The target was the PPM-type phosphatase domain of a protein from Lactobacillaceae: MEVAANSVIGKQRISNEDYVGYFKNQQGALIAILADGVGGSNGGEIAASTTVDFIGQAFQNHHISSIIDTKAWLSKTISDVNNKIVEMGIKDESLSKMATTVVVALFFGNQYLLTHLGDSRCYLLRSSQLKQLTVDHSYINFLIEKGEVKDGENIDSNLQNVIVKGLGVSSDADVDISNIQFRPGDQLLLCSDGLTKMVSDETISKILNMRLSGKQKVDRLIDTANDNGGKDNISAILIDDLG

The starting binder was a nanobody of 126 residues, numbered here sequentially along its chain: QVQLVESGGGLVQAGDSLRLSCAASGRNFSKYAMGWFRQALGKEREFVAVINWTGGRTYYTDSVKGRFTISRDNAKNTVYLQMNSLKPEDTAVYYCARLDFPLITGWELPQLYDYWGQGTQVTVSS

Modelled complex:
Amino acid sequence: MEVAANSVIGKQRISNEDYVGYFKNQQGALIAILADGVGGSNGGEIAASTTVDFIGQAFQNHHISSIIDTKAWLSKTISDVNNKIVEMGIKDESLSKMATTVVVALFFGNQYLLTHLGDSRCYLLRSSQLKQLTVDHSYINFLIEKGEVKDGENIDSNLQNVIVKGLGVSSDADVDISNIQFRPGDQLLLCSDGLTKMVSDETISKILNMRLSGKQKVDRLIDTANDNGGKDNISAILIDDLG
Amino acid sequence: QVQLVESGGGLVQAGDSLRLSCAASGRNFSKYAMGWFRQALGKEREFVAVINWTGGRTYYTDSVKGRFTISRDNAKNTVYLQMNSLKPEDTAVYYCARLDFPLITGWELPQLYDYWGQGTQVTVSS
């Protein structure tokens, strides 16, 4: 199992409100966490870093005894960091708008748990085919799910970037947690929307299919996003050699 | 059924203060963010302020920062807008709104609010 991670400001930004991390527990199991922060002043970087560090440090002390218990632990841990972010925003007005997305992959044996809040994504490359495993928690996708808007319908540009779920935005941070089996040769990519806004799924797939190291793939993805405009913070975690 | 009823509007002179109230009916008031919007004659509805479900986190449009204060009383199912140092430009119908979505972005977009009051007129003469 190989992990490559990088996070850059992006050409058109002056600060990085994305945060990435990976951590091992005492059993040697891996968790990978990516957060895309938002908020005035320093709020986004604090929300994102708090999220990744809280979950990661909690995982370092977690013993995996069963899938059911580990799902419950992950759900509780995400709820706890949500409460922490809300409390920090209450205590400090400069953090009052802070929130973050989160995407988490927790690996053990030949399987992983996957969960997310927001529009940061997880992709699977399997048999040279790229598939998005997460569904973006966007207002547009919510309307499509309710049958109020058709997929591909023209929508006010102000609504296209609205994200409806995240940490710090409600009293509840309930998550769906998927359990997924690995196959030999699988690659898992966690990324922020700074990548996916600038780089098509076809180009992501092409880069992940190259005979490069994981670090070289991540750096190529980030460089391509910057070359295509670099409009946002750009972050990626690639996990490969899973079989 | 959720109903929102604004009160406290009126005619005042520049420099005066007003306090708007919004009484919410229904259960679960304390679980949702509440906002104030305003609409001047011939203009689109614009964001004024939002307060989270606990009352501890607030956000204001730039033109009212330092002059307006949003607050809430969850025991009374009521949200308030204290408007100080009123200007003629503050003249508008003021609307209370409830946000059921846990938004990361877009707090200022009226399309995202699920329930609205009937509005209360605030008129500020020079």

The site spanned helices, strands and loops of the target. On one side, the nanobody's CDR2 met the helical residues V86, G89, I90 and S96 and the neighbouring loop residue K97. On the other, CDR3 lay along the target's stretch from N158 to G166, reaching the strand residues V38 and A99 and the helical aromatics Y139 and F142. Both CDRs touched the target's V169. All structures and binding effects described here were computed, and only experiment could confirm them.

The first trial made the mutation R57H in CDR2. The binder's R57 had rested against target residues G89, I90 and S96 and formed hydrogen bonds to the backbone of S96, M98 and G168. The R57H variant showed reduced predicted binding relative to the starting design and was dropped. It could not be placed reliably on the target, so its contacts were unknown. A short, rigid histidine may have been unable either to reach those backbone groups or to offer good packing in their place.

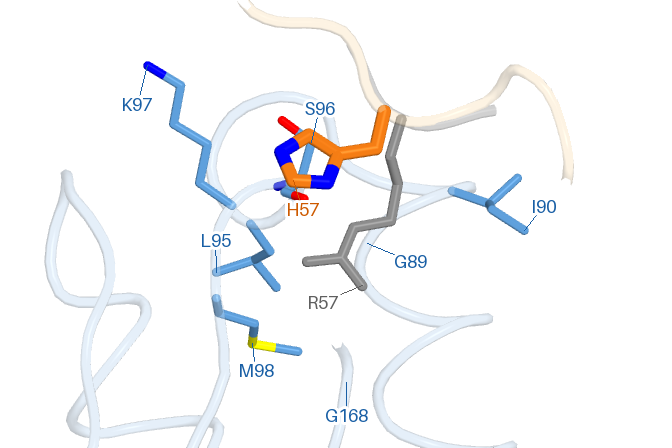
R57H beside target residues G89, I90, S96, M98 and G168, with the old side chain in gray, the new one in orange and the target's residues in blue. In every panel, a dashed line is a polar contact in that particular model; the discussion ignores those that don't recur across predictions.

The next trial introduced T105F in CDR3, where the binder's threonine had made a hydrogen bond to the backbone of the target's N161. The computed verdict was strongly detrimental, and T105 stayed. No dependable model of the complex emerged. Phenylalanine has no side-chain group to form that bond, which may have contributed, although the size of the loss was unexplained.

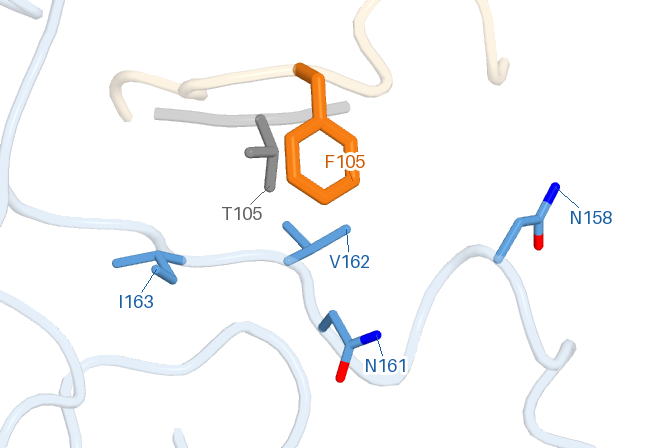
T105F with target residues N158, N161, V162 and I163.

F101Y/L103I altered two CDR3 positions. The binder's F101 had lain against target residues Y139, F142 and V164, while its L103 had only grazed V162, I163, V164 and V169. The pair was expected to leave affinity about intact and was not kept. The new tyrosine retained Y139 and F142 but lost V164, which the new isoleucine now pressed against. The hydrophobic contact had apparently passed from one binder residue to another, with little net effect.

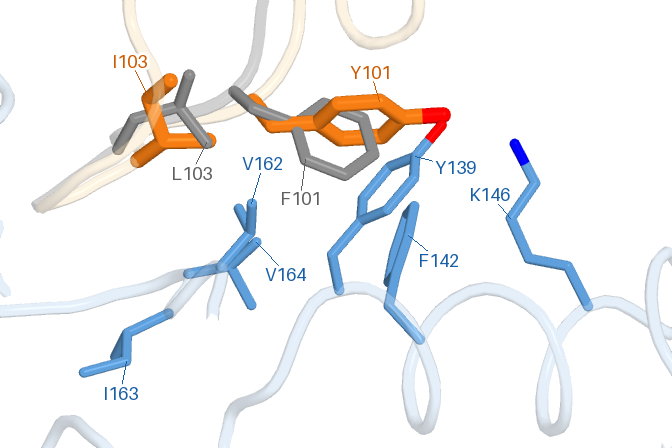
F101Y/L103I with target residues Y139, F142, V162, I163 and V164.

G56R/R57K moved the arginine one place along CDR2 and put a lysine in its former position. The binder's G56 had made only slight contact with the target's G89 and I90, next to the backbone hydrogen bonds of R57. Applied to the starting design, the pair was predicted to be highly detrimental to binding and was discarded. The variant's position on the target was uncertain. Adjacent positive charges near the target's K97 may have been unfavorable, and lysine cannot reproduce arginine's spread of hydrogen-bond donors, but the two mutations could not be judged separately.

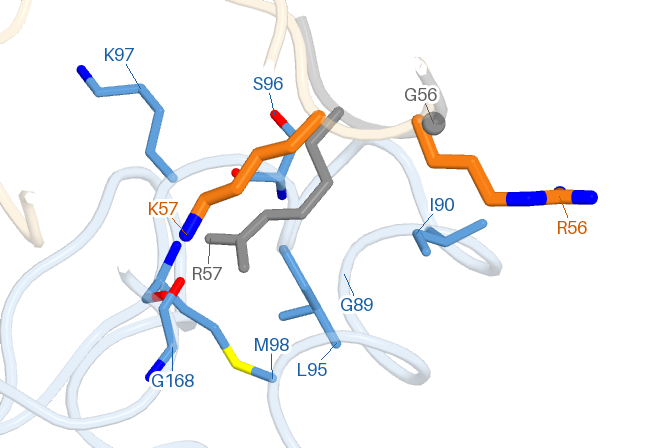
G56R/R57K laid onto the earlier design's pose, with target residues G89, I90, S96, K97, M98 and G168.

P102F replaced a CDR3 proline that had sat against the target's K165 and V169. With this mutation the modelled interaction was undermined, and the proline was retained. There was no trustworthy structure to show why. Proline restricts the backbone, so the exchange may have loosened the loop while adding a ring too large for the space.

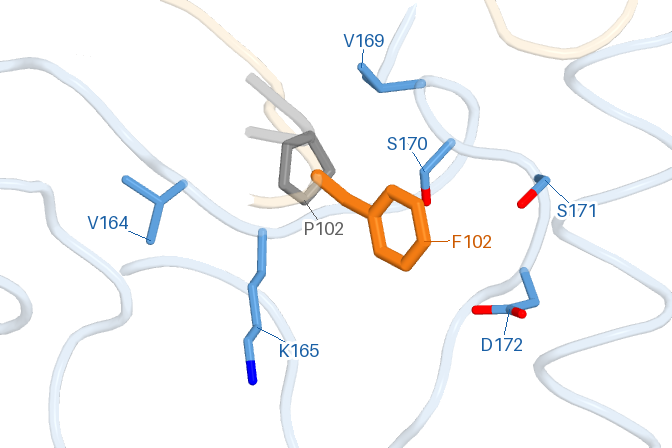
P102F with target residues V164, K165, V169 and S170.

Q111S shortened a CDR3 residue that had merely brushed target residues Y139, D156 and L159. The Q111S variant showed reduced binding in the prediction and was set aside. Its binding mode was unresolved, and the glutamine's faint contacts did not explain the loss. Even a residue at the margin of an interface may not be free to change.

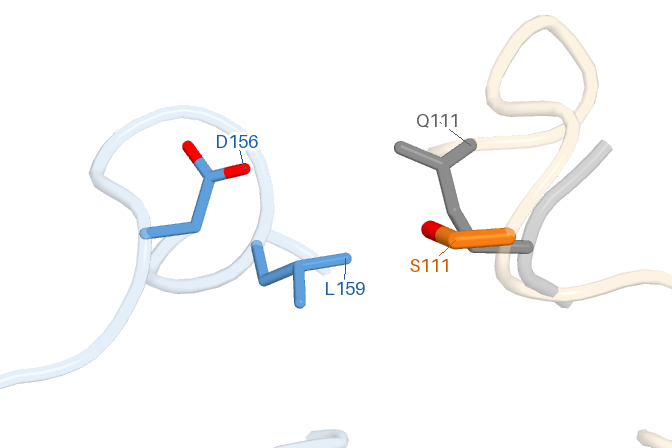
Q111S with target residues D156 and L159.

G56I/T105Y enlarged one residue in each contacting loop: the binder's glycine near target G89 and I90, and its threonine bonded to the backbone of target N161. The pair was judged inconsequential for predicted binding, so the starting design remained the best so far. The isoleucine leaned on the target's I90, and the tyrosine exchanged the N161 bond for contact with I163. Elsewhere, the binder's R57 lost touch with target G89, and its P102 with target K165. Gains and losses may have cancelled. An aromatic ring could evidently be accommodated at position 105 in this combination, so bulk alone was a poor explanation for the T105F result.

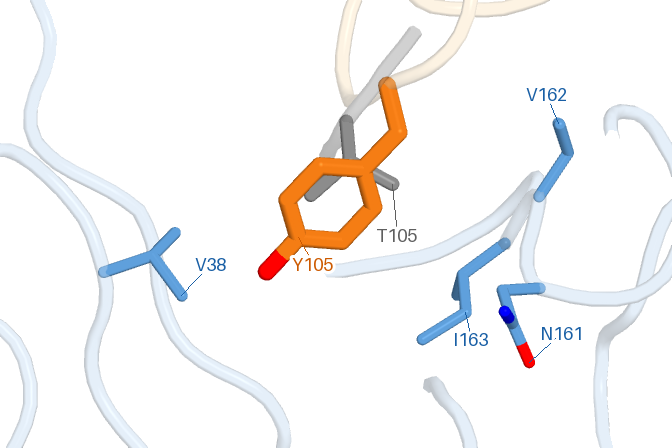
T105Y with target residues V38, N161, V162 and I163.

L112F put an aromatic ring in place of the CDR3 leucine nestled among the target's Y139, L159 and V162. The mutation was expected to lower affinity sharply and was rejected. The complex could not be modelled with confidence. Since both side chains are hydrophobic, the likely difficulty was shape, with a broad, flat ring fitting poorly where a branched leucine had been.

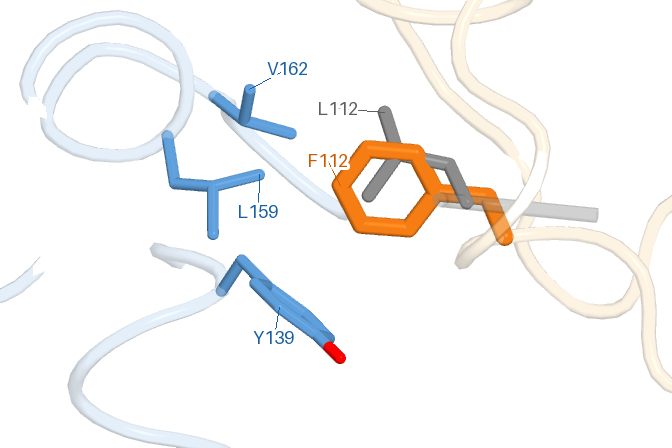
L112F with target residues Y139, L159 and V162.

In T105S/L109P, the binder's threonine bonded to target N161 became serine, and its leucine lying against target N158 became proline. Together they were predicted to be very detrimental to binding, and neither was carried forward. No reliable contacts could be assigned. Serine keeps a hydroxyl, whereas proline removes a backbone donor and can redirect a loop. That made L109P a plausible cause, though it was never tried alone.

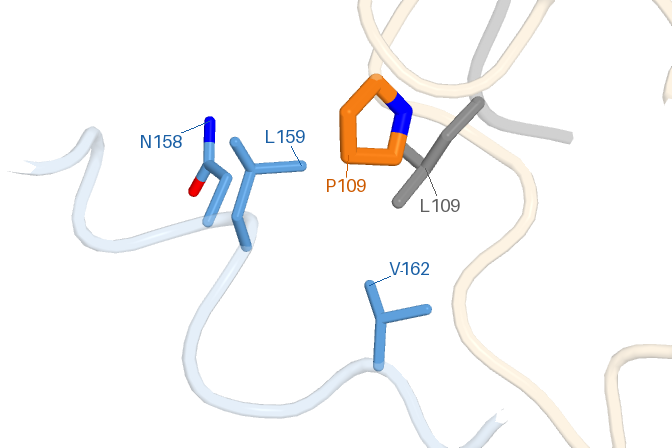
L109P with target residues N158, L159 and V162.

L112D placed a carboxylate where the binder's leucine had met target residues Y139, L159 and V162. The computed interaction was severely weakened, and the leucine stayed. The variant had no well-defined place on the target. Aspartate would give up hydrophobic contact and be costly to strip of water among these neighbours. Taken with L112F, this suggested that the patch selected for both nonpolar character and shape.

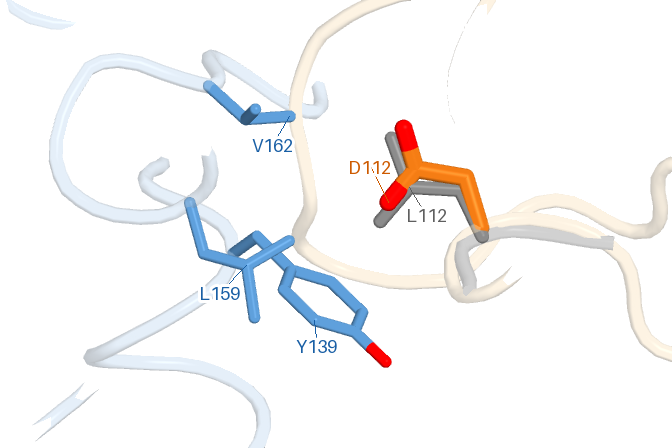
L112D laid onto the earlier design's pose, with target residues Y139, L159 and V162.

I104M changed the CDR3 residue surrounded by target V38, A99, I163, K165, G166 and V169, whose backbone was also hydrogen-bonded to that of I163. The I104M variant showed improved predicted binding and became the best design so far. Methionine kept the backbone bond and the contacts with V38, A99, I163 and V169, and traded K165 and G166 for the target's strand residues T100 and T101. Its longer, unbranched side chain probably reached further into the pocket. The gain came despite the binder's R57 parting from target G89, its P102 parting from target K165, and its K65 approaching the like charge of target K97.

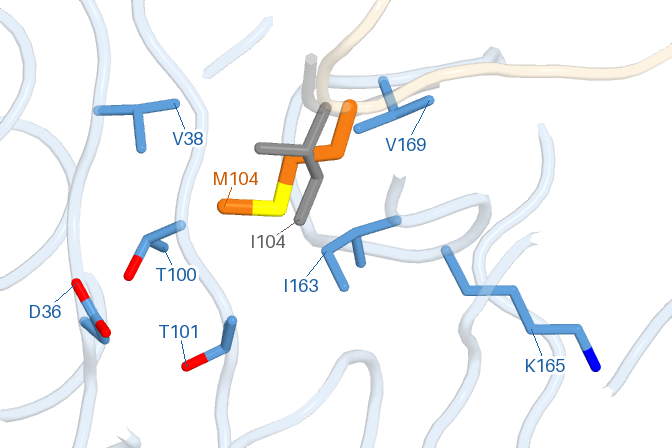
I104M with target residues V38, T100, T101, I163, K165 and V169.

M104L/L112Y was made on this new background. It replaced both the binder's methionine in the pocket by target T100 and T101 and its leucine against target Y139, L159 and V162. The computed verdict was strongly detrimental, and the I104M design stood. The arrangement of the complex was uncertain. Leucine might have lacked methionine's reach, but the earlier L112F result suggested that a ring at position 112 could have been enough to cause the loss.

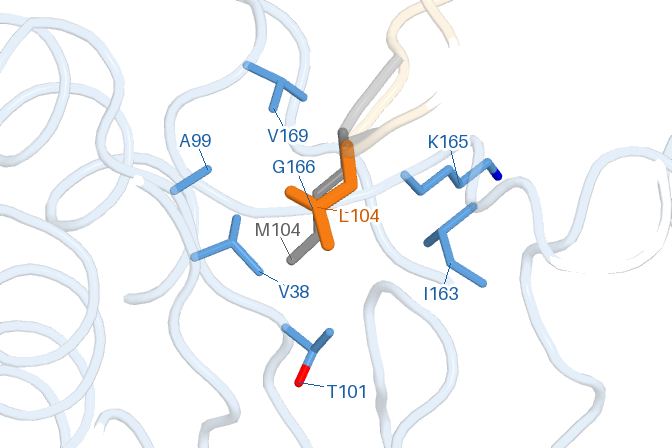
M104L with target residues V38, A99, T101, I163 and V169.

T105R returned to the binder's threonine, which in the best design so far formed hydrogen bonds with the backbone of both N161 and I163 of the target. The mutation was expected to lower affinity and was not adopted. Arginine touched the target's V38 and made a salt bridge with D119, but the bonds to the backbone disappeared. A charge pair at the end of a flexible side chain was apparently insufficient compensation for those close polar contacts.

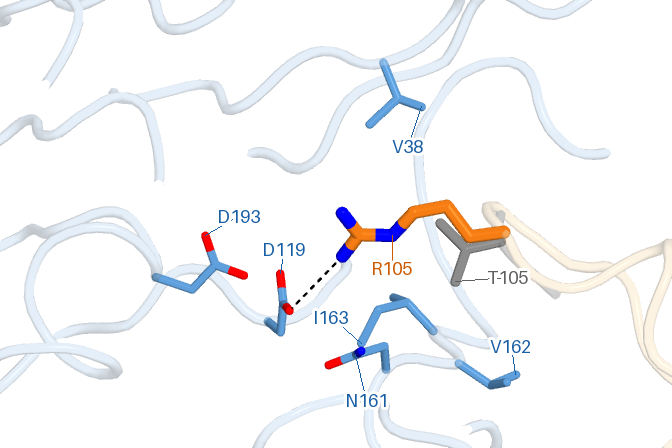
T105R with target residues V38, D119, N161 and I163.

R57M/F101I changed both loops. The binder's R57 still touched target S96 and bonded to the backbone of S96, M98 and G168, and its F101 lay against target Y139, F142 and V164. Applied to the I104M design, the pair was predicted to be beneficial for binding, and both mutations were carried forward. Methionine gave up the hydrogen bonds and settled against S96 and K97, while isoleucine kept the phenylalanine's partners. The binder's T54 also gained contact with target I90, and its M104 with target G166. Removing a positive charge beside the target's K97 while keeping a long, pliable side chain may have helped, but neither mutation could be credited alone.

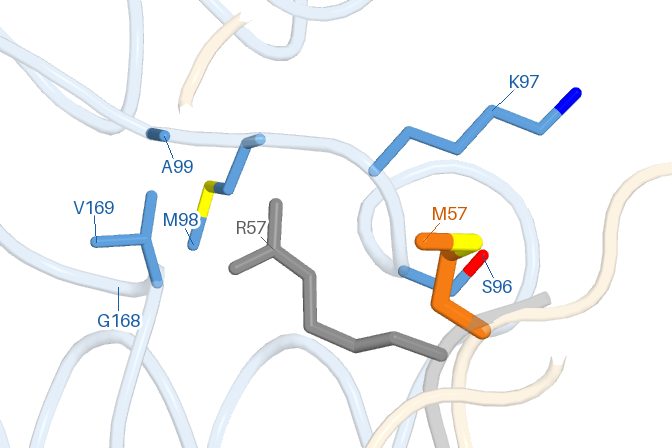
R57M with target residues S96, K97, M98 and G168.

G56H added a side chain to the CDR2 glycine, which by then only skimmed the target's S96. Owing to G56H, the modelled interaction was reinforced, and the mutation was kept. Histidine lay against target G89, I90 and S96, the residues that the binder's R57 had covered at the start. Its ring probably filled an exposed stretch of helical surface without needing to carry a charge. The isoleucine and arginine tried here earlier had each come with another mutation, so their individual merits remained open.

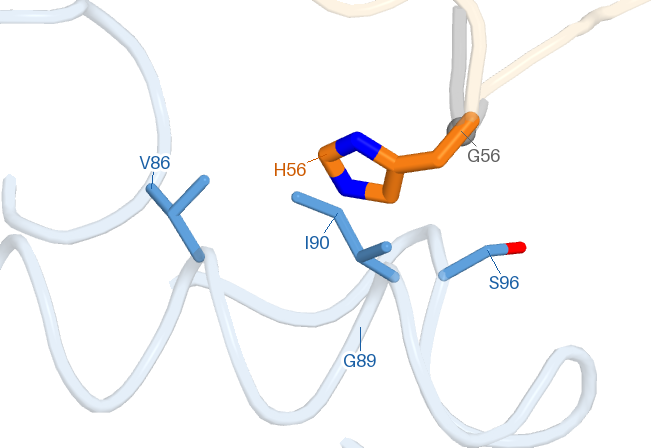
G56H with target residues V86, G89, I90 and S96.

The best design overall was G56H/R57M/F101I/I104M, which had a confidently modelled interface and was predicted to bind far better than the starting nanobody: QVQLVESGGGLVQAGDSLRLSCAASGRNFSKYAMGWFRQALGKEREFVAVINWTGHMTYYTDSVKGRFTISRDNAKNTVYLQMNSLKPEDTAVYYCARLDIPLMTGWELPQLYDYWGQGTQVTVSS

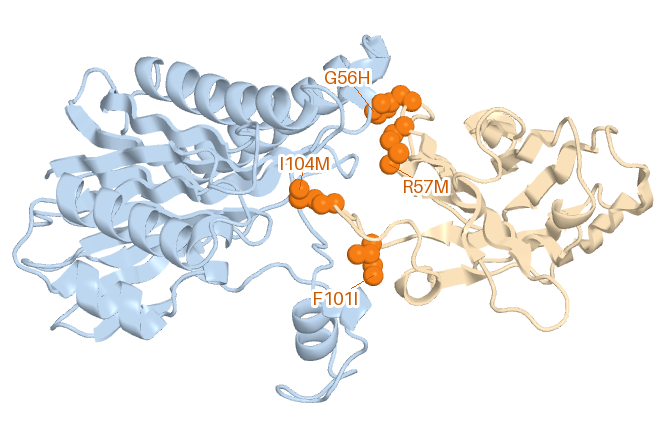
The whole final complex, with the target in pale blue, the binder in pale orange and the side chains that differ from the start as orange spheres.

For this target, the predictions favored close, largely nonpolar packing supported by hydrogen bonds to the backbone around N161 and I163. In CDR3, binder position 104 did best with a long, flexible methionine reaching target V38, A99, T100 and T101. Position 105 favored threonine's small, hydrogen-bonding side chain, and position 112 favored leucine against target Y139, L159 and V162. Position 101 did not need an aromatic ring, since isoleucine also covered target Y139, F142 and V164. In CDR2, the favored arrangement was histidine at 56 over target G89, I90 and S96, with an uncharged methionine at 57 beside target K97. The binder's W53, against target V86 and V169 through S171, and its Y59, against target K97, completed that side but were never varied.

The predictions argued against aspartate or an aromatic ring at binder position 112, phenylalanine or arginine at 105, histidine at 57, and the G56R/R57K and T105S/L109P pairs. They also favored leaving the binder's P102 and Q111 in place, however slight the glutamine's contact appeared.